# Mutating a minibinder against ATP synthase subunit delta

Target, ATP synthase subunit delta from Gammaproteobacteria: MNRLFEVYSKGLYQSLNSDEVVNIKQDFEAIASSEDIKSLKIFFKDKTISKKEKLQTALSLVNDDSSMEPFFNTLADNNRFDLLPELFKYFVNYCFIQEDNIPVNVKLNKEPSDEIKERISSFVSNKFNKSMQVNYEIDSNLIGGIIIKHKDNEIDLSLDNKLSGLKELLIN

Starting minibinder, 77 residues: EEEEEEEEFIDFEEYEEYFDKTFDELKEGAIKEKKRLEEKGNEEELEKAKKRLLKVAEKALKKVYKKYGFFDDFDER

A model of the two together, with the target as the first chain:
């Protein structure tokens, strides 16, 4: 049973971008903690309720139904809406685990000292409001500066970026 | 006048702001110099000036990068 929850949660997580994950996680967390969860459990496990009706109800529970439609259709096709009430909580927990496992990648032109690593880690922790794993990538071709990347977000404070832009301006 | 002096602490927000400001000033200066040299019509002098402007910009931005203490290193070429 836990393998099914993980498979569906992984599939959903991989189908969403970072913003969608945040929004859907919030929707699922609210549903899982609501007084309605017991009624939803009865509803989705009721074999006399059609897949179409379960699909429409599931779509009504989320704010971004277009992003969620493929996932709910998959549950309908597999006849697994019975899993959905538990998936609300399982997916939220899955997201927390994945977010803690996604490191922040910092690219530099040379190995930072332990002091500089600590200062970078502090900045990253403040930016994300929690402790984050930081990986350092050394690219000796980089003229200088710092590139900070996490998921789809990138902060490029490299000299290379600015100098490339200036070079382009001077050609035109 | 109480603080100041030998500030070795990294402040990423201050770094980002000052780095961008320095670049904007370098960009404005480079555009003006390019236009001045284009009016003179000397292609060879223009190409030499473009190379100098890029080197000046690199040195200026490196100074900002070092000023904010990202690296305590010995290799600054």

The target site combines a helix bearing Ile116, Arg119, Ile120 and Phe123, strands bearing Ile146 and Leu157, and a leucine-rich helix spanning Leu159 to Ile171. The binder meets it with two helices and flanking loops. Every residue numbered above 100 here is the target's, and the rest are the binder's.

All structures and outcomes are computed, not measured, with each effect reflecting how a structure predictor rates the interface. Each round mutates the incumbent, the best design so far, and mutations carry forward only when their design replaces it.

## Round 1: p.Glu8Arg + p.Ala30Val + p.Leu61Ile

What comes of reversing a loop charge and putting a β-branched residue in each helix?

The design ranks worse. Originally, Glu8's backbone hydrogen-bonds to target Arg119, Ala30 grazes Leu166 and Leu170, and Leu61 rests against Leu159. The mutant cannot be placed reliably, so its contacts are unknown, though β-branching may strain the helices.

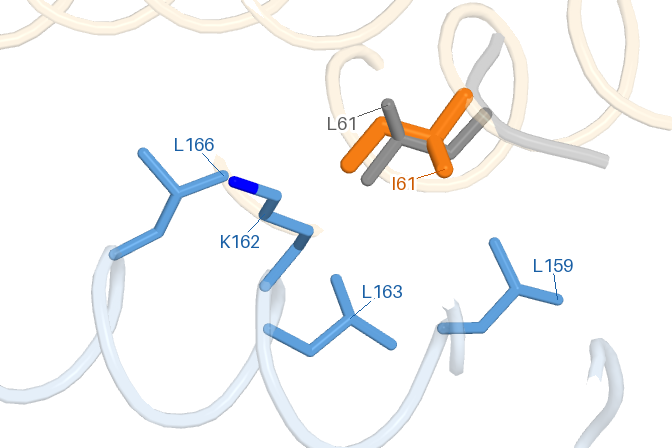
Binder p.Leu61Ile, old side chain gray and new orange, with target Leu159 and Leu163 in blue. Throughout, dashed lines are the polar contacts of just the one model drawn; a bond that most other predictions lack is treated as absent in the text.

## Round 2: p.Phe19Trp + p.Glu38Asn

How does helix 1 take a larger ring and one less charge?

The pair is predicted to weaken binding. Phe19 sits against target Leu157, Leu159 and Lys162, while Glu38 has no lasting partner. Tryptophan may be too bulky here, but no dependable complex emerges to show it.

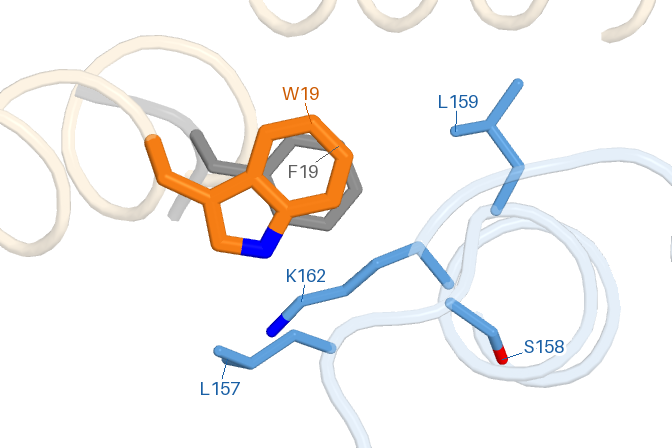
Binder p.Phe19Trp with target Leu157, Leu159 and Lys162.

## Round 3: p.Leu54Phe + p.Asp73Glu

Do an aromatic in helix 2 and a longer loop acid help or hurt?

They are expected to hurt. Leu54 lies against target Leu166, Lys167 and Leu170, whereas Asp73 only brushes Lys110. The mutant's placement is uncertain; a rigid ring may fit that helical surface less well than leucine.

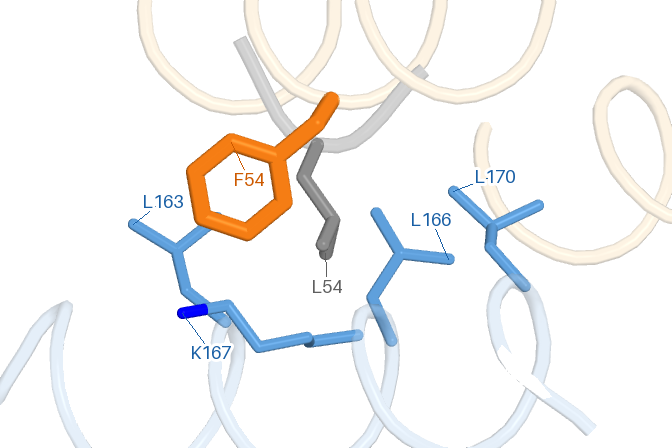
Binder p.Leu54Phe with target Leu166, Lys167 and Leu170.

## Round 4: p.Ile10Lys + p.Tyr65Phe + p.Phe70Val

What if the loops give up nonpolar bulk and helix 2 loses a hydroxyl?

This variant is predicted to bind more weakly. In the incumbent, Ile10 leans on target Arg119, Tyr65 meets Gly145 and Leu159, and Phe70 skims Ile116 and Ile146. Lysine might repel Arg119, but without a trustworthy model the cause stays open.

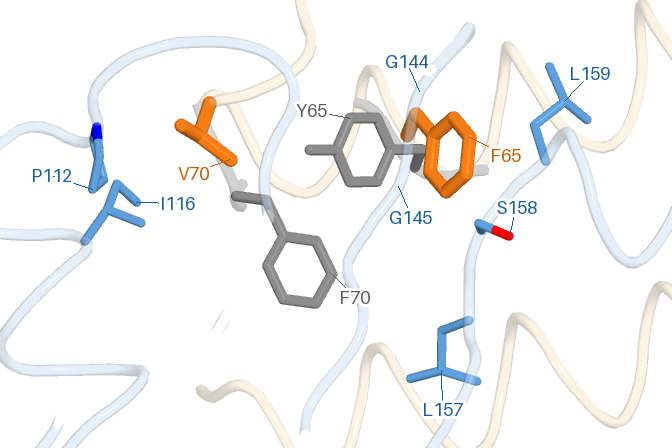
Binder p.Tyr65Phe + p.Phe70Val with target Ile116, Gly145 and Leu159.

## Round 5: p.Leu53Ala + p.Glu58Gly

What follows from trimming two side chains on helix 2?

The result ranks far worse. Leu53 contacts target Leu170 and Glu58 contacts Leu163, while the mutant finds no convincing position. Trimming probably removes packing surface, and glycine may also loosen the helix.

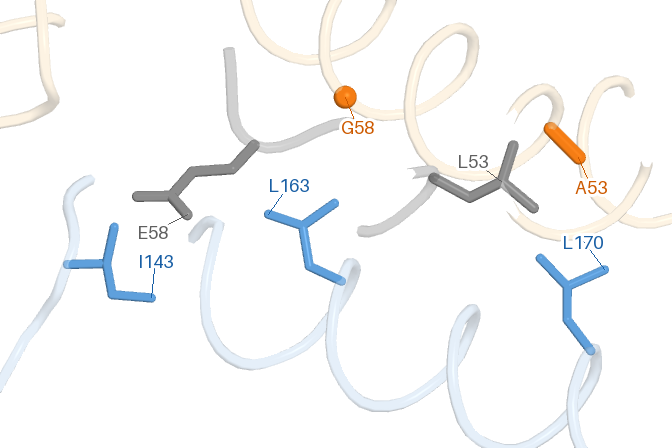
Binder p.Leu53Ala + p.Glu58Gly with target Leu163 and Leu170.

## Round 6: p.Ala57Lys + p.Leu61Met

How do long, flexible side chains fare in helix 2?

They are predicted to be very harmful. Ala57 lightly touches target Leu163 and Leu166, and Leu61 meets Leu159. No reliable arrangement is found afterward, possibly because lysine pushes bulk and charge toward those leucines.

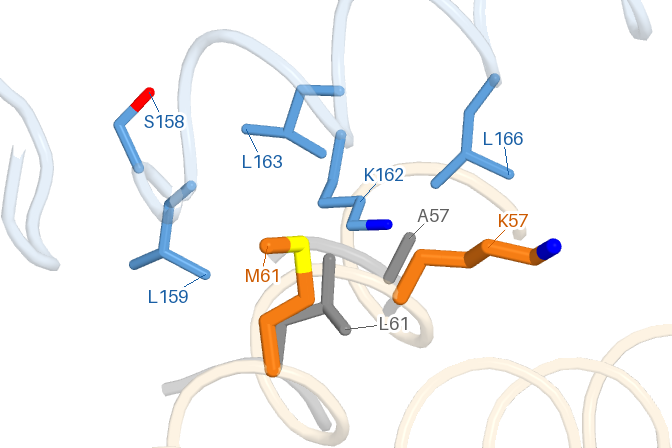
Binder p.Ala57Lys + p.Leu61Met with target Leu159, Leu163 and Leu166.

## Round 7: p.Phe23Leu + p.Leu61Phe + p.Tyr65Phe

What happens when the helices trade a phenylalanine and a leucine, and Tyr65 sheds its hydroxyl?

Predicted binding weakens sharply. Phe23 covers target Lys162 and Leu166, while Leu61 and Tyr65 share Leu159. The new contacts cannot be established. Every replacement of Leu61 has accompanied a loss, though never as a lone mutation.

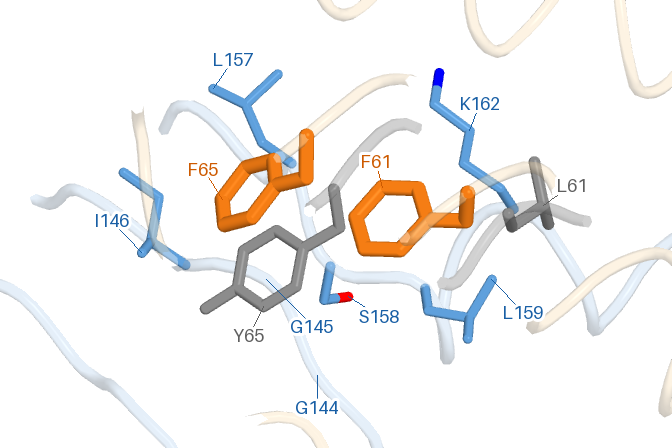
Binder p.Leu61Phe + p.Tyr65Phe with target Gly145, Leu159 and Lys162.

## Round 8: p.Phe23Tyr + p.Lys50Ile

What do an added hydroxyl on helix 1 and a nonpolar replacement on helix 2 do?

They are predicted to strengthen binding, and both enter the incumbent. Tyr23 keeps target Lys162 but loses Leu166. Ile50 gives up lysine's hydrogen bond to the Leu170 backbone yet still packs against that residue, and Ala30 takes over from Leu54 as a Leu170 partner. Less polar surroundings may suit this leucine, although either mutation could be responsible.

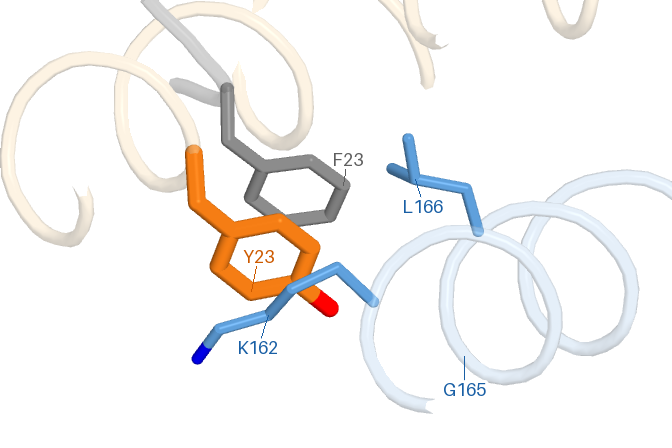
Binder p.Phe23Tyr with target Lys162, Gly165 and Leu166.

## Round 9: p.Lys59Arg + p.Tyr65Phe

Do two conservative swaps in helix 2 matter?

Together they rank worse. Neither lysine nor arginine at 59 steadily engages the target, and Phe65 keeps Gly145 while adding Leu159. These contacts do not explain the decline.

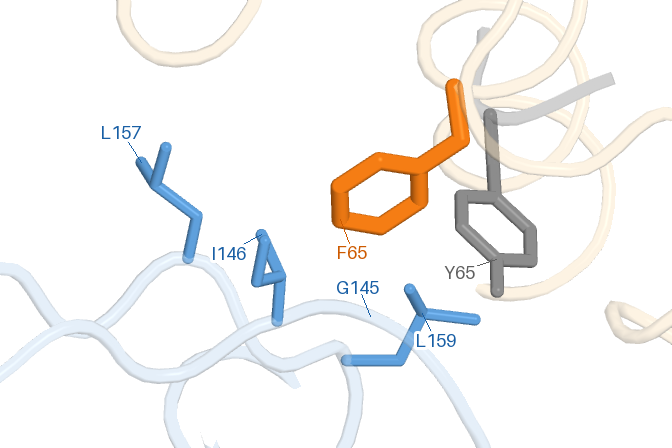
Binder p.Tyr65Phe with target Gly145 and Leu159.

## Round 10: p.Phe19Val + p.Ile31Leu

How does helix 1 respond to shrinking one side chain and reshaping another?

The changes are expected to hurt. Phe19 spans target Leu157, Leu159 and Lys162, but valine scarcely reaches Lys162. Leu31 gains Leu169, Leu54 regains Leu170 and Tyr65 hydrogen-bonds to the Leu157 backbone, apparently without compensating. With round 2, this suggests that phenylalanine's size suits position 19.

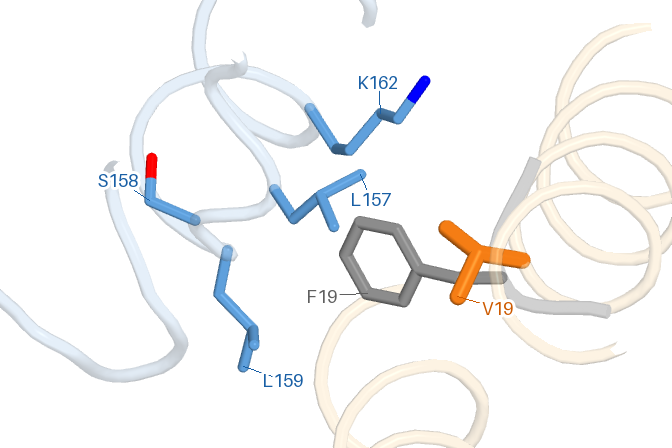
Binder p.Phe19Val with target Leu157, Leu159 and Lys162.

## Round 11: p.Tyr18Val + p.Glu58Arg + p.Tyr65Phe

What results from replacing two tyrosines and reversing a helix 2 charge?

Binding is predicted to weaken. Position 18 has no steady target partner either way, Arg58 retains Leu163, and Phe65 adds Leu159. Meanwhile Phe19 loses Leu159 and Phe70 loses Ile146, so the cost may be indirect.

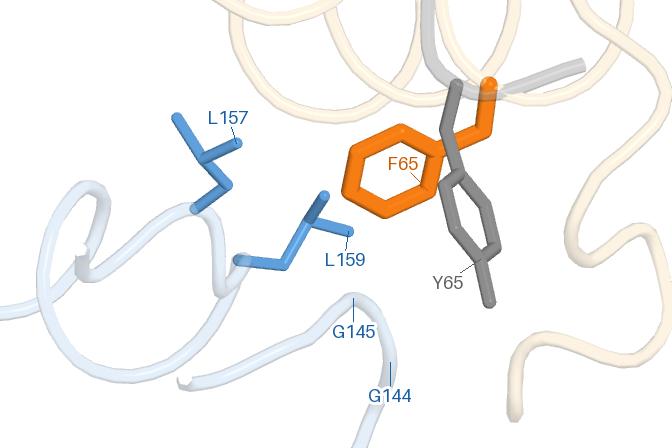
Binder p.Tyr65Phe with target Gly144, Gly145 and Leu159.

## Round 12: p.Leu53Thr + p.Tyr68Leu + p.Phe70Ile

How do smaller side chains in helix 2 and the following loop compare?

They rank better and carry forward. Thr53 settles against target Leu170, which leucine only grazed. Leu68 makes a backbone hydrogen bond to Arg119 where tyrosine had no stable contact, and position 70 shifts from Ile146 to Ile116. Tyr15 also gains a hydrogen bond to the Leu157 backbone and Glu16 a salt bridge with Lys127, suggesting a broader reseating.

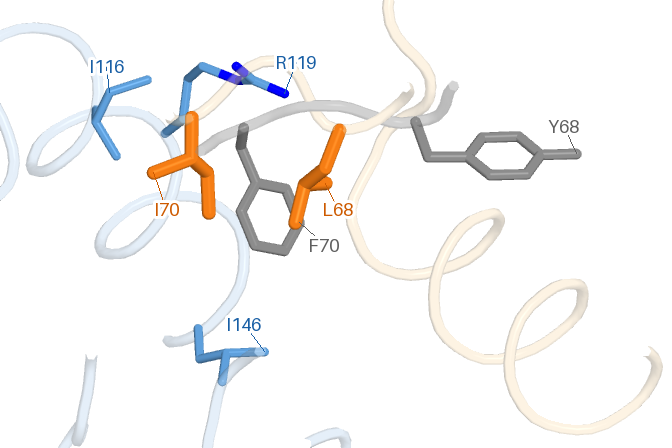
Binder p.Tyr68Leu + p.Phe70Ile with target Ile116, Arg119 and Ile146.

## Round 13: p.Asp20Leu + p.Glu58Asp

What if a helix 1 acid turns nonpolar and a helix 2 acid shortens?

The design is predicted to bind more tightly and becomes the incumbent. Asp20 hardly reaches target Leu157 and Lys162, whereas Leu20 packs against Leu157, plausibly a better hydrophobic match. Asp58 keeps Leu163 and Phe74 gains Ile143, so the credit cannot be divided.

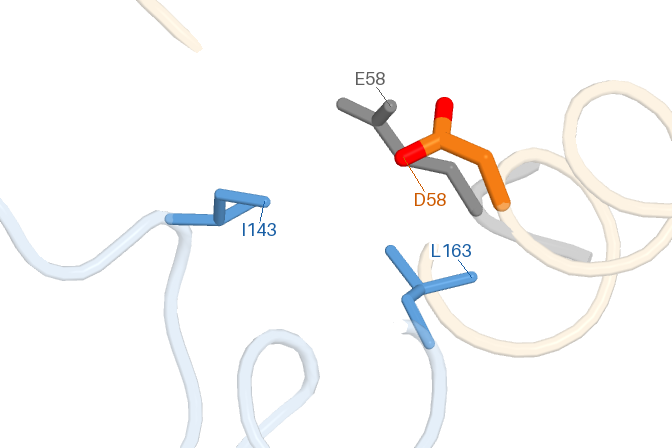
Binder p.Glu58Asp with target Ile143 and Leu163.

## Round 14: p.Phe12Tyr + p.Lys27Gln

What is the effect of adding a hydroxyl and removing a charge on helix 1?

The pair ranks far worse. Phe12 nestles among target Arg119, Ile120, Phe123 and Ile146; tyrosine keeps only Phe123 and meets Lys127 and Ile155 instead. Nearby, Ile10 and Glu13 lose hydrogen bonds to the target. Gln27 actually improves contact with Leu166 and Leu169, so the likelier problem is a hydroxyl that resists burial.

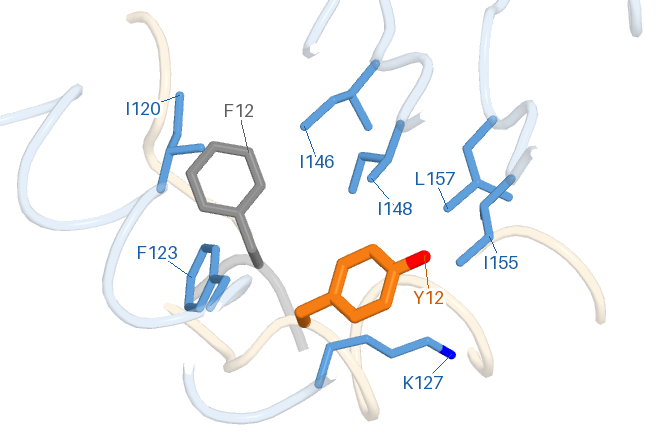
Binder p.Phe12Tyr with target Ile120, Phe123, Lys127 and Ile146.

## Round 15: p.Tyr23Gly + p.Lys27Val

How do glycine and valine fare one turn apart in helix 1?

They are expected to hurt greatly. Tyr23 by now lies on target Lys162 and Leu166, and Lys27 brushes Leu166 and Leu169. The mutant has no credible docked position, perhaps because glycine both removes the ring and destabilizes the helix.

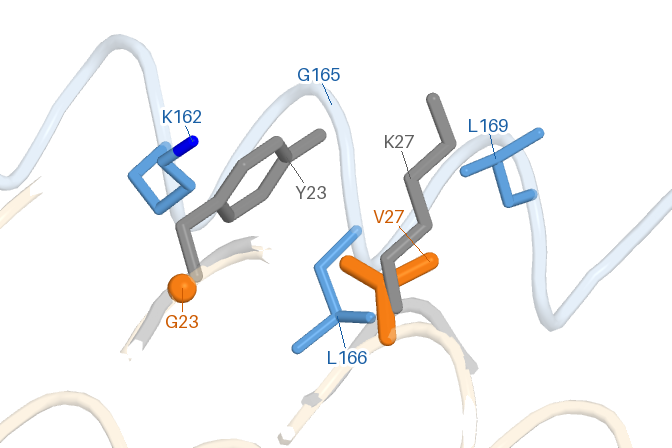
Binder p.Tyr23Gly + p.Lys27Val with target Lys162, Leu166 and Leu169.

## Round 16: p.Tyr15Trp + p.Ile31Val

What happens when one helix 1 side chain grows and another shrinks?

Much weaker binding is predicted. Trp15 still touches target Leu157 but lacks tyrosine's hydrogen bond to its backbone, and Val31 lets go of Leu169. Phe12 also loses Arg119 and Ile120. These losses seem to outweigh new packing by Phe9, Leu26 and Ala30.

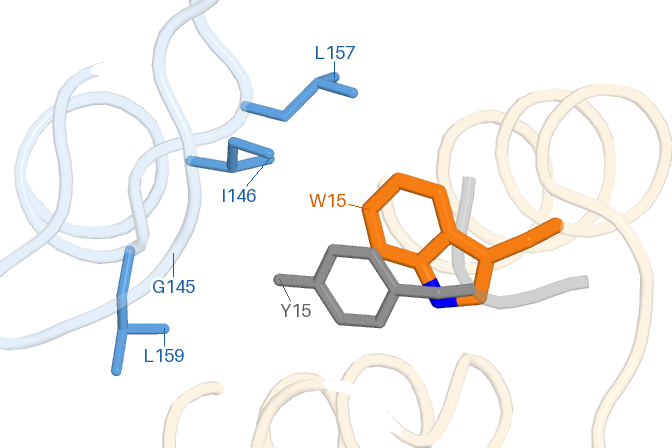
Binder p.Tyr15Trp with target Ile146 and Leu157.

## Round 17: p.Glu38Leu + p.Tyr65Phe + p.Leu68Phe

What do a leucine in helix 1 and two phenylalanines in helix 2 bring?

The set is predicted to be helpful and is kept. Phe68 preserves the backbone hydrogen bond to target Arg119 and adds packing against Ile116, Arg119, Ile120 and Ile146, while Phe12 gains Ile148 and Leu157. Position 38 still lacks a steady partner, and Phe65 keeps tyrosine's contacts. Filling a hydrophobic patch with Phe68 is the likeliest explanation, though no variant isolates it.

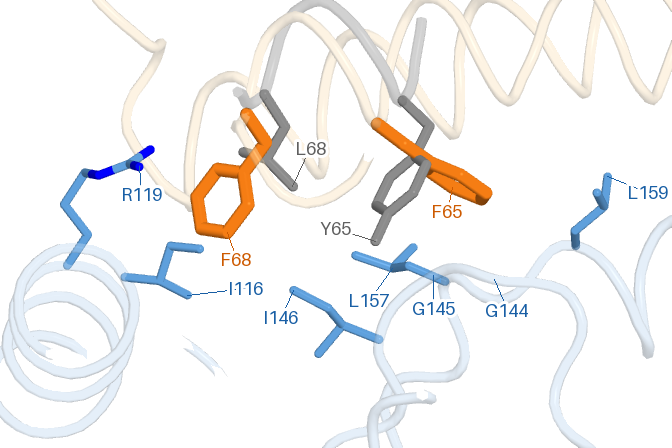
Binder p.Tyr65Phe + p.Leu68Phe with target Ile116, Arg119, Ile146 and Leu159.

## The resulting design

The best design comes from round 17 and ranks far better than the start: EEEEEEEEFIDFEEYEEYFLKTYDELKEGAIKEKKRLLEKGNEEELEKAIKRTLKVADKALKKVFKKFGIFDDFDER

It carries p.Asp20Leu + p.Phe23Tyr + p.Glu38Leu + p.Lys50Ile + p.Leu53Thr + p.Glu58Asp + p.Tyr65Phe + p.Tyr68Phe + p.Phe70Ile, and its interface is modelled with confidence.

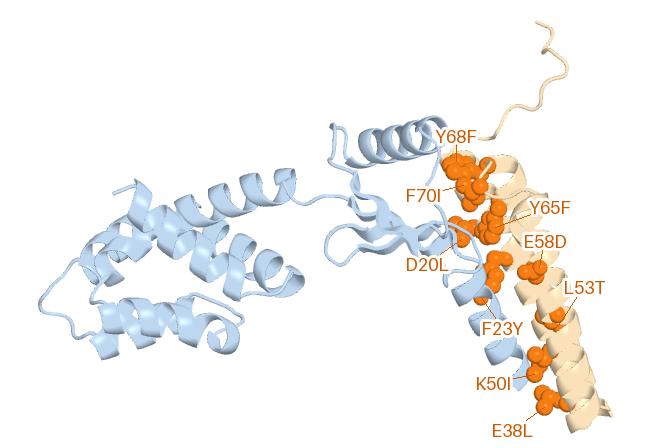
The whole final complex, target pale blue and binder pale orange, with side chains that differ from the start as orange spheres.

## What this target wants from a binder

The predictions favor a largely hydrophobic face, although grouped mutations make each positional preference an inference. Around target Ile116, Phe123 and Ile146, they favor phenylalanine at binder positions 12 and 68, with isoleucine at 70. At target Leu157, they favor Tyr15 for its hydrogen bond to the backbone, with Phe19 and Leu20 for packing.

Along the target's leucine-rich helix, they favor an aromatic at 23, isoleucine at 50, small residues at 30 and 57, and leucines at 54 and 61. Position 65 stays aromatic, with phenylalanine appearing in both gains and losses.

They argue against a hydroxyl at 12, tryptophan at 15, resizing Phe19, glycine within the helices, and new positive charges beside target Arg119 or Leu163.